Designing a nanobody against a YCII-related protein

The target is a YCII-related domain-containing protein from Acidobacteriaceae, possibly a single domain of the full protein.

Target sequence: MPPTRPRAENIPRNLKPYFIALFRAGERWNQTEGAEDLPAQQLTFLRTQFEAGVYRAAGPITDGGPISAMAIIEADSLEAAKSVAAQDPAVVAARLVVEVHTALLPALDAVRAEY

The binder is a 126-residue nanobody, numbered sequentially along its chain.

Starting sequence: EVQLQASGGGLVQAGGSLRLSCAASGRTFIVPRMAWFRQAPGKEREFVTAIGLGDGSTSYTDSVKGRFTISRDNAKNTVYLEMNSLKPEDTAVYYCATEAYDLGKPVPFFPSWNYWGQGTQVTVSS

The two are predicted to dock like this:
Amino acid sequence: MPPTRPRAENIPRNLKPYFIALFRAGERWNQTEGAEDLPAQQLTFLRTQFEAGVYRAAGPITDGGPISAMAIIEADSLEAAKSVAAQDPAVVAARLVVEVHTALLPALDAVRAEY
Amino acid sequence: EVQLQASGGGLVQAGGSLRLSCAASGRTFIVPRMAWFRQAPGKEREFVTAIGLGDGSTSYTDSVKGRFTISRDNAKNTVYLEMNSLKPEDTAVYYCATEAYDLGKPVPFFPSWNYWGQGTQVTVSS
């Protein structure tokens, strides 16, 4: 099926609740010692959340500003979304801090993350 | 690969000034941030300062605030470190580093200083 081009009458109107996690530099953001395994641990965490359907999208924000990364989370509540985001190994290590916000988006289809 | 060329080190008396530069070259990468680290003899490498190349935001370790200034020239992919009121405690090898993303490779989700220059020696005599 060819993709529908966005127009005013074709914009999706069936919005679904999601949570937007925004990640910023934490207290230990500049630490380099002892961090060799952290990227692999975080990748494993992200894979788990994608496979469970909890993270629907995630990645670094690369504009050189104050927000380092984002994720779109599907969860039953704001507190559930906050709890999952707080388990990120980089958040546990205080390399990042995370804020979680409520949002409405059109339903996101399943998206495979490449590892 | 990103190559980082640091220069401008030298020998200076306490109270003096130096300007370091770090030029990035190589294949096209996304480079959101560049930083300076330093390592004094017998000590661990420590963060000195960083700059976001998008918004120009800066961060400094406390011991250099008010004395060091990081700046950028995005057209040249170069950052500068102006070091004023130098103290013997500032004696170290200064390294520039970058957070860079190669779109053809797996990337970390958080800032990772994944490219490092060779360093330039700064010696401050008392």
């Amino acid at each position: 099926m060819p993709p529908t081009r966005p127009r005013a009458e074709n914009i999706p109107r069936n919005l679904k609740p999601y949570f937007i996690a925004l990640f910023r530099a934490g207290e230990r953001w500049n630490q380099t010692e002892g961090a060799e395994d952290l990227p692999a641990q975080q990748l494993t965490f992200l894979r788990t959340q994608f496979e469970a359907g909890v993270y629907r999208a995630a990645g670094p924000i690369t504009d050189g500003g104050p927000i380092s990364a984002m994720a779109i989370i599907e969860a039953d509540s704001l507190e559930a979304a906050k709890s999952v985001a707080a388990q990120d190994p980089a958040v546990v290590a205080a390399r990042l801090v995370v804020e979680v916000h409520t949002a409405l988006l059109p339903a996101l289809d399943a998206v495979r993350a490449e590892y | 690969e990103v190559q980082l060329q640091a220069s401008g080190g030298g020998l200076v008396q306490a109270g003096g000034s130096l300007r370091l530069s770090c030029a990035a070259s190589g294949r096209t990468f996304i480079v959101p941030r560049m930083a300076w680290f330093r390592q004094a003899p017998g000590k661990e490498r420590e963060f000195v300062t960083a700059i976001g190349l998008g918004d120009g935001s800066t961060s400094y370790t406390d011991s250099v605030k008010g004395r060091f200034t990081i700046s950028r020239d995005n057209a040249k992919n170069t950052v500068y470190l102006e070091m004023n009121s130098l103290k013997p405690e500032d004696t170290a090898v200064y390294y520039c580093a970058t957070e860079a993303y190669d779109l053809g490779k797996p990337v970390p989700f958080f800032p990772s200083w994944n490219y490092w220059g060779q360093g330039t020696q700064v010696t401050v005599s008392s």

The site combines a largely hydrophobic patch of helix and strand, including target Phe23, Leu38, Leu46 and Ala69, with loops around target Trp29 and Gly64. The nanobody's CDR3 loop covers the patch, while CDR1 and CDR2 meet the target's loops. None of these binders has been made or assayed, so all structures and outcomes are computed. Each step is compared with the baseline, the best design up to that point.

Step 1. In CDR2, binder Gly52 grazes target Gly64, and binder Ser57 has no steady contact. What does G52R+S57G do?

Result: The pair is computed to be favorable and becomes the baseline. Arg52 lies along target Gly64, Gly65 and Pro66, while Gly57 stays free and binder Arg33 loses a hydrogen bond. A long side chain plausibly covers loop surface that glycine cannot reach.

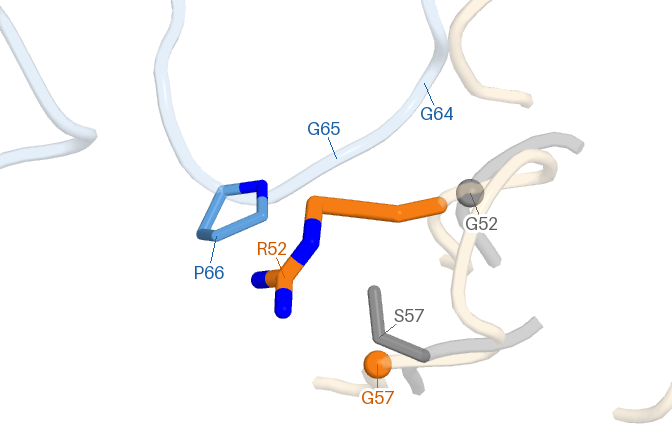
G52R+S57G beside target Gly64, Gly65 and Pro66, with old side chains gray, new ones orange and target residues blue. These views use one predicted model apiece and draw its polar contacts as dashes; the discussion ignores those that don't recur across predictions.

Step 2. Binder Asp55 shares a backbone hydrogen bond with target Gly64, and Tyr101 in CDR3 rests on target Thr62. How does D55E+Y101R fare?

Result: It is computed to be strongly unfavorable. No reliable pose emerges, so contacts cannot explain why. A flexible, charged arginine may be a poor replacement for a flat ring.

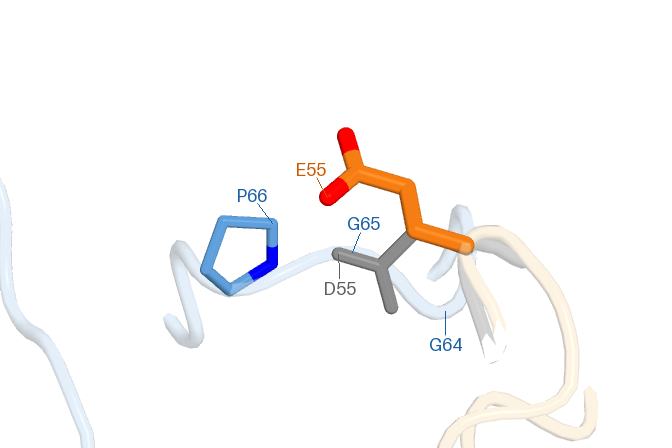
D55E near target Gly64, Gly65 and Pro66, with the variant overlaid on the earlier pose.

Step 3. Binder Asp55 bonds to target Gly64, and binder Ser59 brushes target Trp29. Binder Phe109 sits among target Phe23, Gln42, Leu46, Ala58, Gly59 and Ala69. What follows from D55G+S59A+F109D?

Result: The computed effect is very unfavorable, and the binder cannot be placed with confidence. Burying aspartate in a hydrophobic pocket is a likely cost.

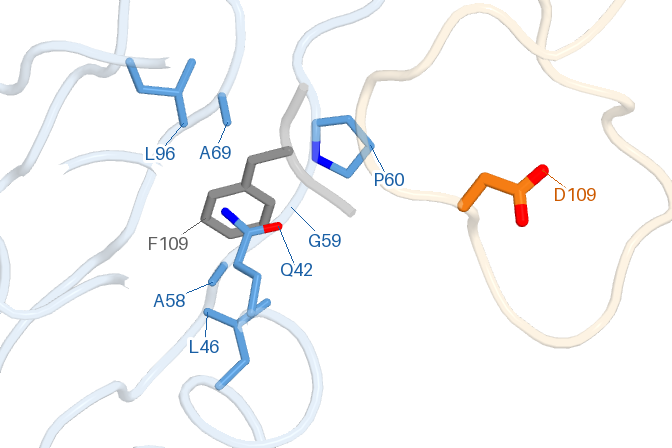
F109D near target Gln42, Leu46 and Ala69, with the variant overlaid on the earlier pose.

Step 4. Binder Arg52 covers the target's Gly64 loop, and Tyr101 meets target Thr62. Binder Phe110 touches target Leu38, Pro39, Gln42, Ala90, Arg95 and Leu96. What about R52N+Y101Q+F110V?

Result: This set is computed to be highly unfavorable, with no dependable pose. Three contacting side chains shrink together, which probably removes too much packing.

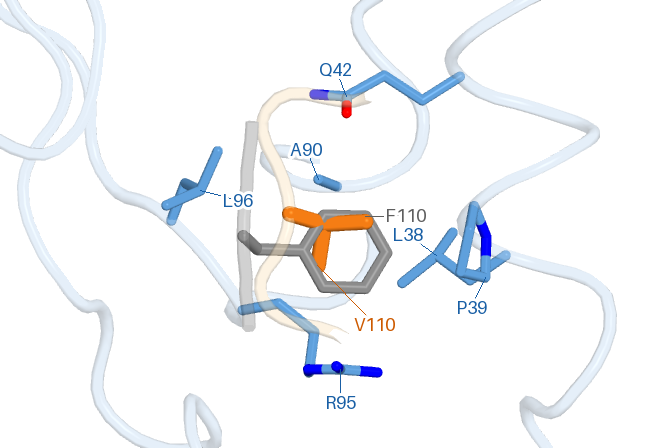
F110V among target Leu38, Pro39, Ala90 and Leu96.

Step 5. Binder Asp55 bonds to target Gly64, Phe109 occupies its pocket, and Ser112 skims target Pro39. How does D55E+F109L+S112D compare?

Result: It is computed to be strongly unfavorable. Glu55 and Leu109 keep their predecessors' contacts, and Asp112 gains a salt bridge with target Arg95, although binder Arg52 and Pro111 each lose a contact. These changes explain little, but leucine may fill the pocket less fully than a ring.

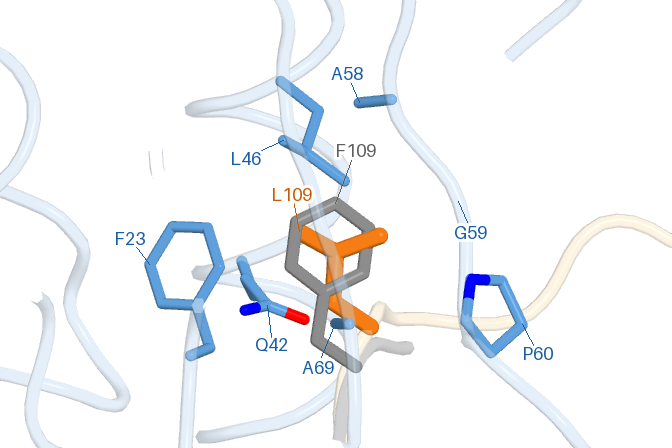
F109L among target Phe23, Gln42, Leu46 and Ala69.

Step 6. In CDR1, binder Thr28 has no steady partner and Pro32 touches target Thr62. Binder Phe109 lies in the pocket by target Phe23. What does T28N+P32V+F109Y bring?

Result: The combination is computed to be favorable and is carried forward. Val32 reaches target Gly64 as well as Thr62, while Asn28 stays free. Tyr109 keeps a ring in the pocket and adds a hydrogen bond to target Asp88. Either the wider loop contact or the new bond could account for the gain.

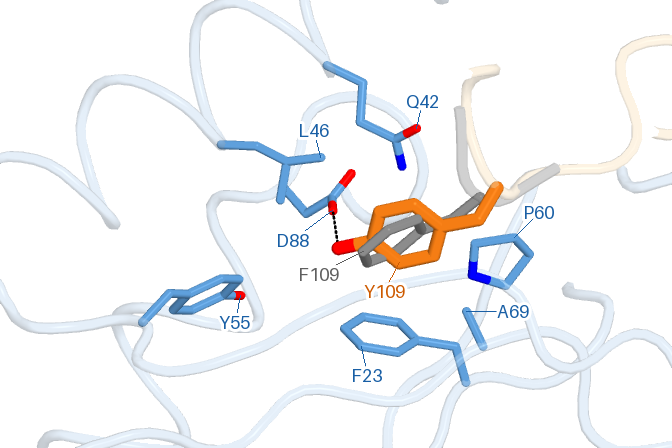
F109Y with target Phe23, Gln42, Leu46 and Asp88.

Step 7. Binder Ala50 in CDR2 lies against target Trp29, and Phe110 nestles between target Leu38, Ala90 and Leu96. What is the effect of A50F+F110V?

Result: The computed effect is unfavorable. Phe50 still meets target Trp29, but Val110 loses target Leu96 while gaining a backbone bond to Gln42. Binder Phe37 and Trp116 leave target Thr32. Valine may be too short, or the added ring may push the surfaces apart.

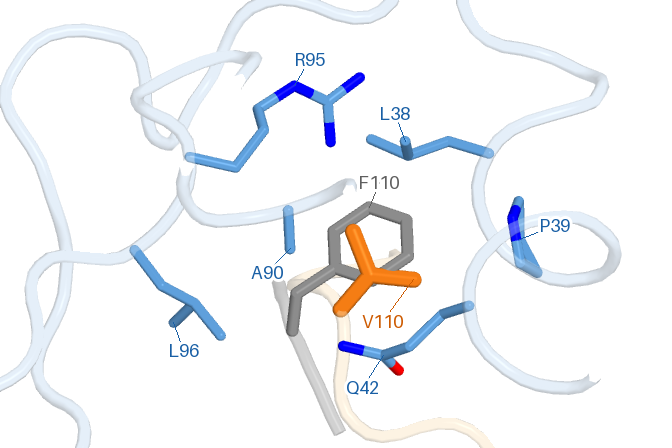
F110V beside target Leu38, Gln42, Arg95 and Leu96.

Step 8. Binder Val32, Arg52 and Gly54 all meet target Gly64, with Gly54 forming a backbone hydrogen bond. How does V32H+R52Y+G54T turn out?

Result: It is computed to be very unfavorable, and the pose is uncertain. Two new rings and a branched side chain may crowd this closely approached loop.

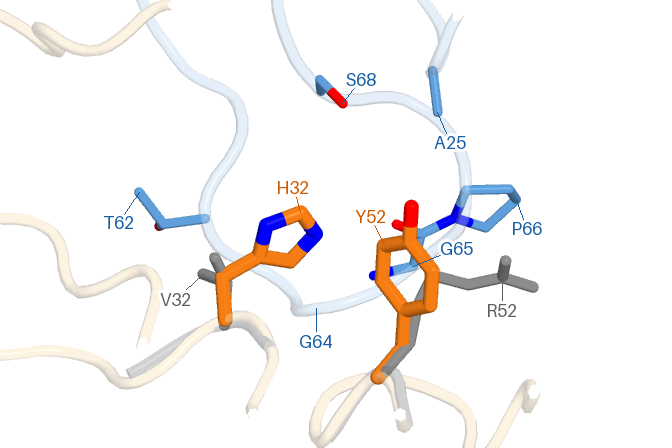
R52Y+V32H near target Thr62, Gly64 and Pro66, with the variant overlaid on the earlier pose.

Step 9. Binder Val32 and Gly54 flank target Gly64, while Tyr109 fills the pocket and bonds to target Asp88. What happens with V32R+G54D+Y109S?

Result: A strongly unfavorable change is computed, again without a trustworthy pose. Serine would leave the pocket mostly empty, and the new charges may suit the loop poorly.

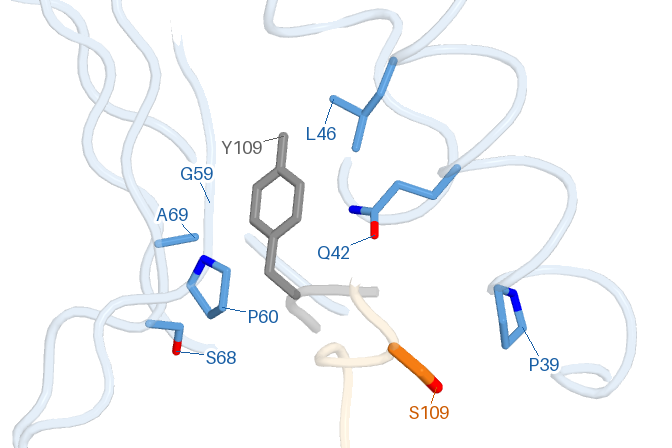
Y109S near target Gln42, Leu46 and Ala69, with the variant overlaid on the earlier pose.

Step 10. Binder Gly54 bonds to target Gly64, and the rings of Tyr109 and Phe110 cover the hydrophobic patch. Where does G54S+Y109M+F110H lead?

Result: The trio is computed to be highly unfavorable. Ser54 bonds to the backbone of target Asp63 instead, Met109 lacks the bond to target Asp88, and His110 loses target Pro39. Binder Arg33, Phe47 and Ala50 come off target Trp29. Poorer packing in both regions is a plausible cause.

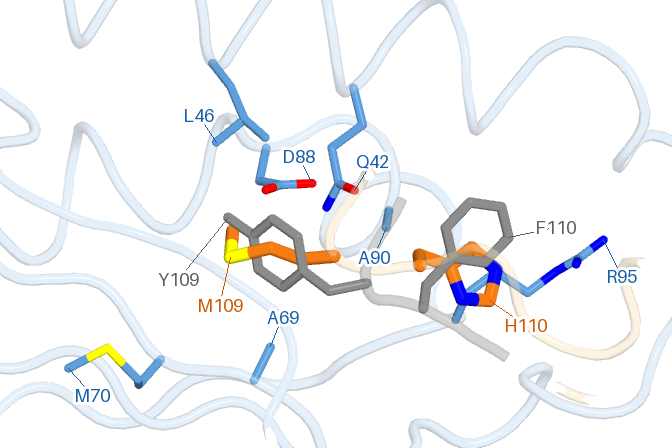
Y109M+F110H among target Gln42, Leu46, Asp88 and Arg95.

Step 11. Binder Val32 touches target Thr62 and Gly64, Arg33 rests on target Trp29, and Pro108 meets target Pro39. What comes of V32N+R33W+P108N?

Result: It is computed to be strongly unfavorable. Asn32 hydrogen-bonds to target Ile61 and Gly64, and Asn108 to target Pro39 and Gln42, but Trp33 leaves target Trp29. The new bonds may not repay the lost packing, the shedding of water and the loss of proline's rigidity.

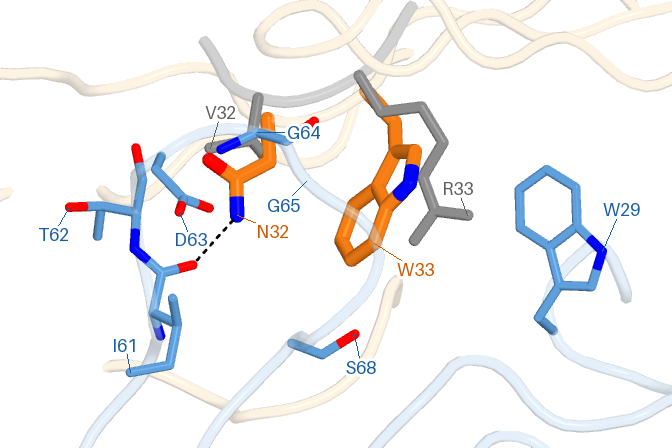
V32N+R33W near target Trp29, Ile61 and Gly64.

Step 12. Binder Asp55 now only brushes the target's Gly64 loop, Tyr101 lies on target Pro60 and Thr62, and Tyr109 holds the pocket. How does D55S+Y101L+Y109I perform?

Result: The computed outcome is very unfavorable. Ser55 bonds to target Gly64, but Leu101 keeps only target Pro60, and binder Val32 loses its contacts. Ile109 leaves the pocket for target Pro39 and Leu43, suggesting that its branched shape fits poorly there.

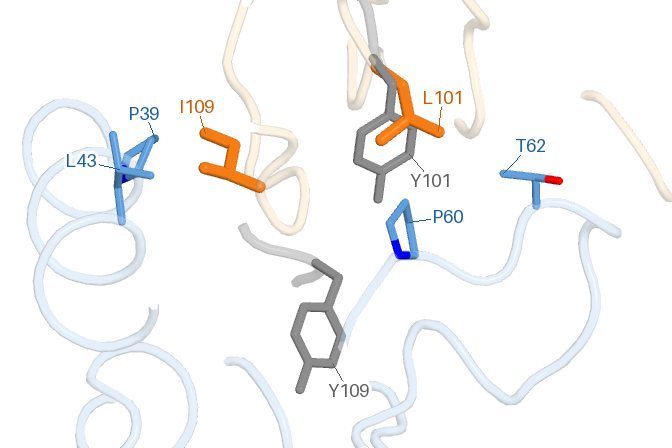
Y109I+Y101L near target Pro39, Leu43, Pro60 and Thr62, with the old binder overlaid on the new pose.

Step 13. In CDR3, binder Tyr109 bonds to target Asp88, Pro111 touches target Trp29, and Asn114 has no steady contact. What does Y109F+P111G+N114D do?

Result: This set is computed to be strongly favorable and becomes the baseline. Phe109 keeps the pocket without the Asp88 bond, Gly111 forms a backbone bond with target Arg95, and Asp114 stays free. Salt bridges appear from binder Glu99 to target Arg95 and from binder Arg45 to target Glu33. Glycine may let the loop settle closer, though no substitution is tested alone.

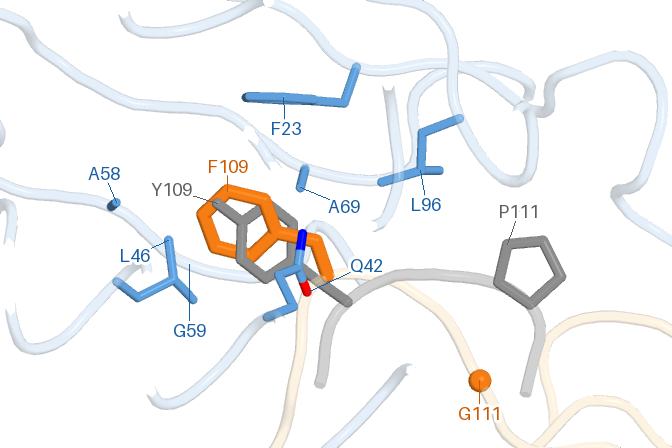
Y109F+P111G with target Phe23, Gln42, Leu46 and Leu96.

Step 14. Binder Tyr101 covers target Pro60 and Thr62, and Phe110 spans the patch from target Leu38 to Leu96. What is the outcome of Y101T+F110E?

Result: The pair is computed to be highly unfavorable. Thr101 keeps both partners, but Glu110 loses target Ala90, Arg95 and Leu96, and both recent salt bridges disappear. The patch seems to need a hydrophobic ring, despite the positive charge nearby.

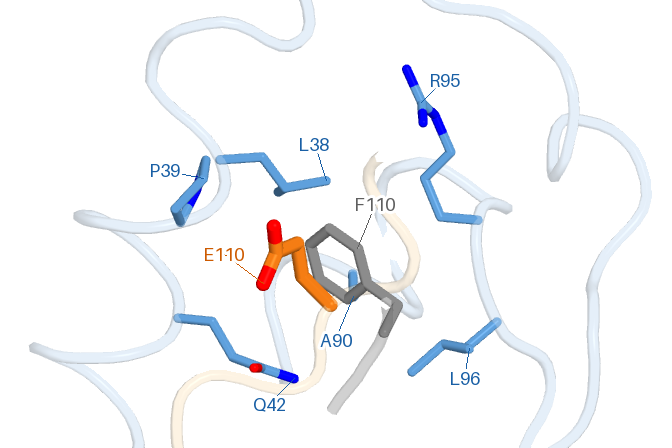
F110E beside target Leu38, Ala90, Arg95 and Leu96.

Step 15. Binder Ile30 touches target Thr62, while Ala50 rests on target Trp29 and Ser59 grazes it. How about I30G+A50S+S59K?

Result: An unfavorable effect is computed. Ser50 and Lys59 both contact target Trp29, but Gly30 has no steady partner, and binder Phe47 loses target Asn30. Reduced hydrophobic contact is a reasonable explanation.

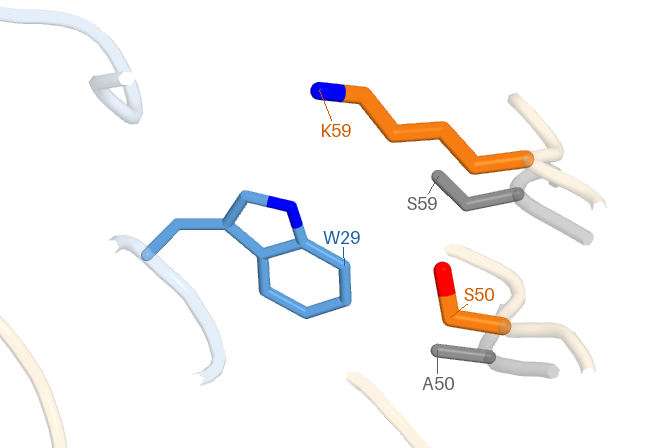
A50S+S59K beside target Trp29.

Step 16. Binder Leu53 skims target Gly64, Gly54 bonds to it, and Pro106 lies on target Leu43. What follows from L53V+G54D+P106F?

Result: The change is computed to be strongly unfavorable, and no convincing pose is found. Replacing a glycine and a proline may disturb the shapes of both CDR2 and CDR3.

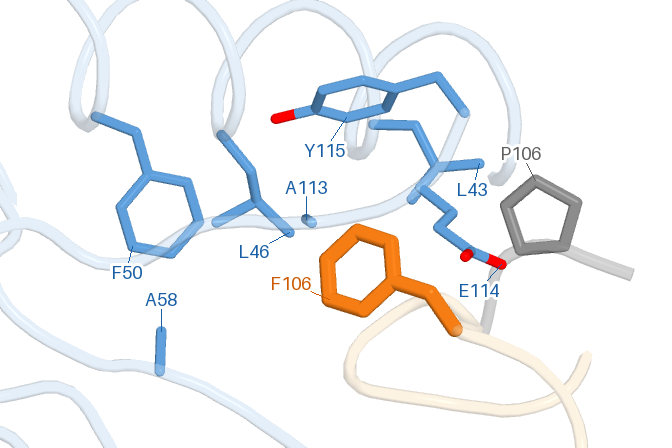
P106F near target Leu43, Leu46, Phe50 and Tyr115.

Step 17. Binder Arg52 lines the target's Gly64 loop, Pro108 meets target Pro39 and Leu43, and Gly111 bonds to target Arg95. How does R52F+P108V+G111S fare?

Result: It is computed to be very unfavorable. Val108 keeps its partners, but Phe52 trades target Gly64 and Pro66 for Trp29. Ser111 loses the backbone bond, and both salt bridges vanish, perhaps because even a small side chain reshapes this turn.

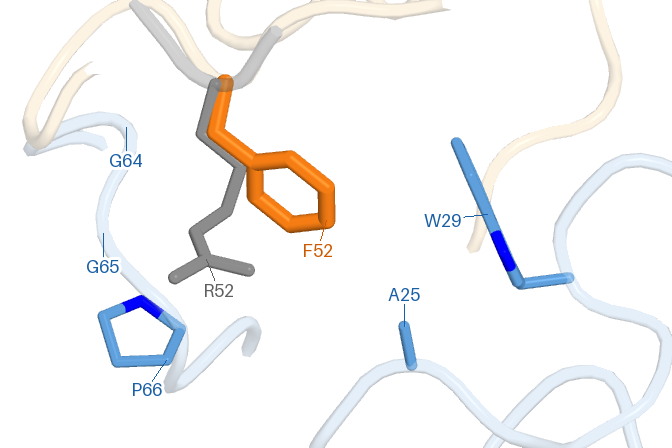
R52F near target Trp29, Gly64, Gly65 and Pro66.

Step 18. Binder Arg52 covers target Gly64 through Pro66, Val107 touches target Pro60, and Asp114 has no steady contact. What does R52G+V107P+D114N produce?

Result: The computed effect is strongly unfavorable, and the binder shifts position. Gly52 only grazes target Gly64, Pro107 meets target Tyr115, and Asn114 stays free. Binder Arg33 moves from target Trp29 to the Gly64 loop. Losing Arg52's cover or stiffening CDR3 could explain the shift.

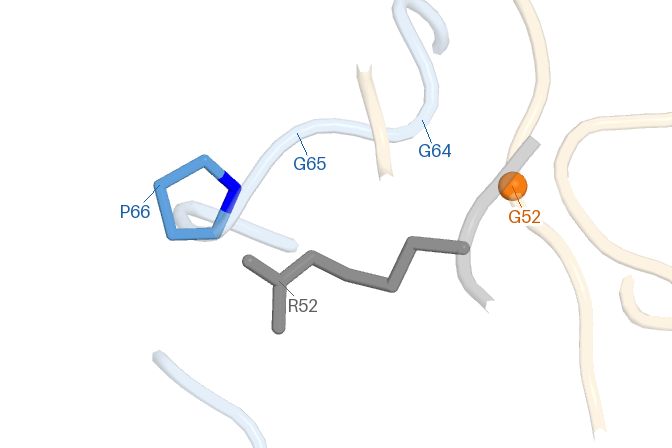
R52G beside target Gly64, Gly65 and Pro66.

The best design overall comes from step 13 and carries T28N+P32V+G52R+S57G+P111G+N114D. It is computed to be far more favorable than the start, with a confidently predicted interface.

Final sequence: EVQLQASGGGLVQAGGSLRLSCAASGRNFIVVRMAWFRQAPGKEREFVTAIRLGDGGTSYTDSVKGRFTISRDNAKNTVYLEMNSLKPEDTAVYYCATEAYDLGKPVPFFGSWDYWGQGTQVTVSS

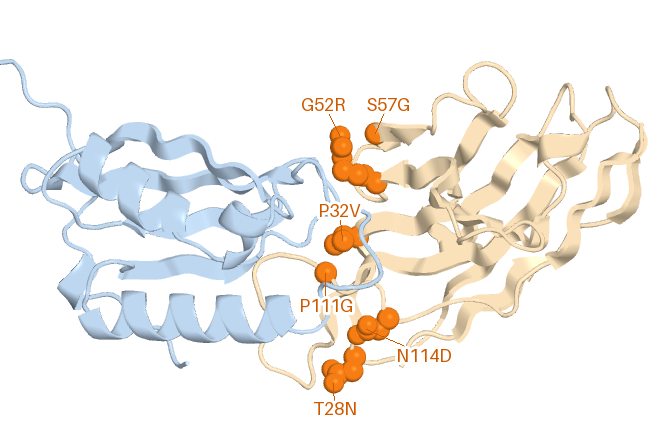
The final complex, with the target pale blue, the binder pale orange and side chains that differ from the start as orange spheres.

Because substitutions always come in groups, the preference at any one position is an inference. The predictions favor two aromatic anchors in CDR3: phenylalanine or tyrosine at binder position 109, by target Phe23 and Leu46, and phenylalanine at 110, by target Leu38 and Leu96. Binder Pro106 and Pro108 support them against the target helix. Glycine at 111 accompanies salt bridges from binder Glu99 and Arg45 to target Arg95 and Glu33.

Along the target's Pro60 to Pro66 loop, the predictions favor a long arginine at binder position 52, glycine at 54, hydrophobic Ile30 and Val32, and the ring of Tyr101. Around target Trp29, they favor keeping binder Arg33, Phe47, Trp113 and the small Ala50. They disfavor aliphatic, small or charged replacements for the anchors, crowding at target Gly64, and new polar bonds gained at the expense of packing.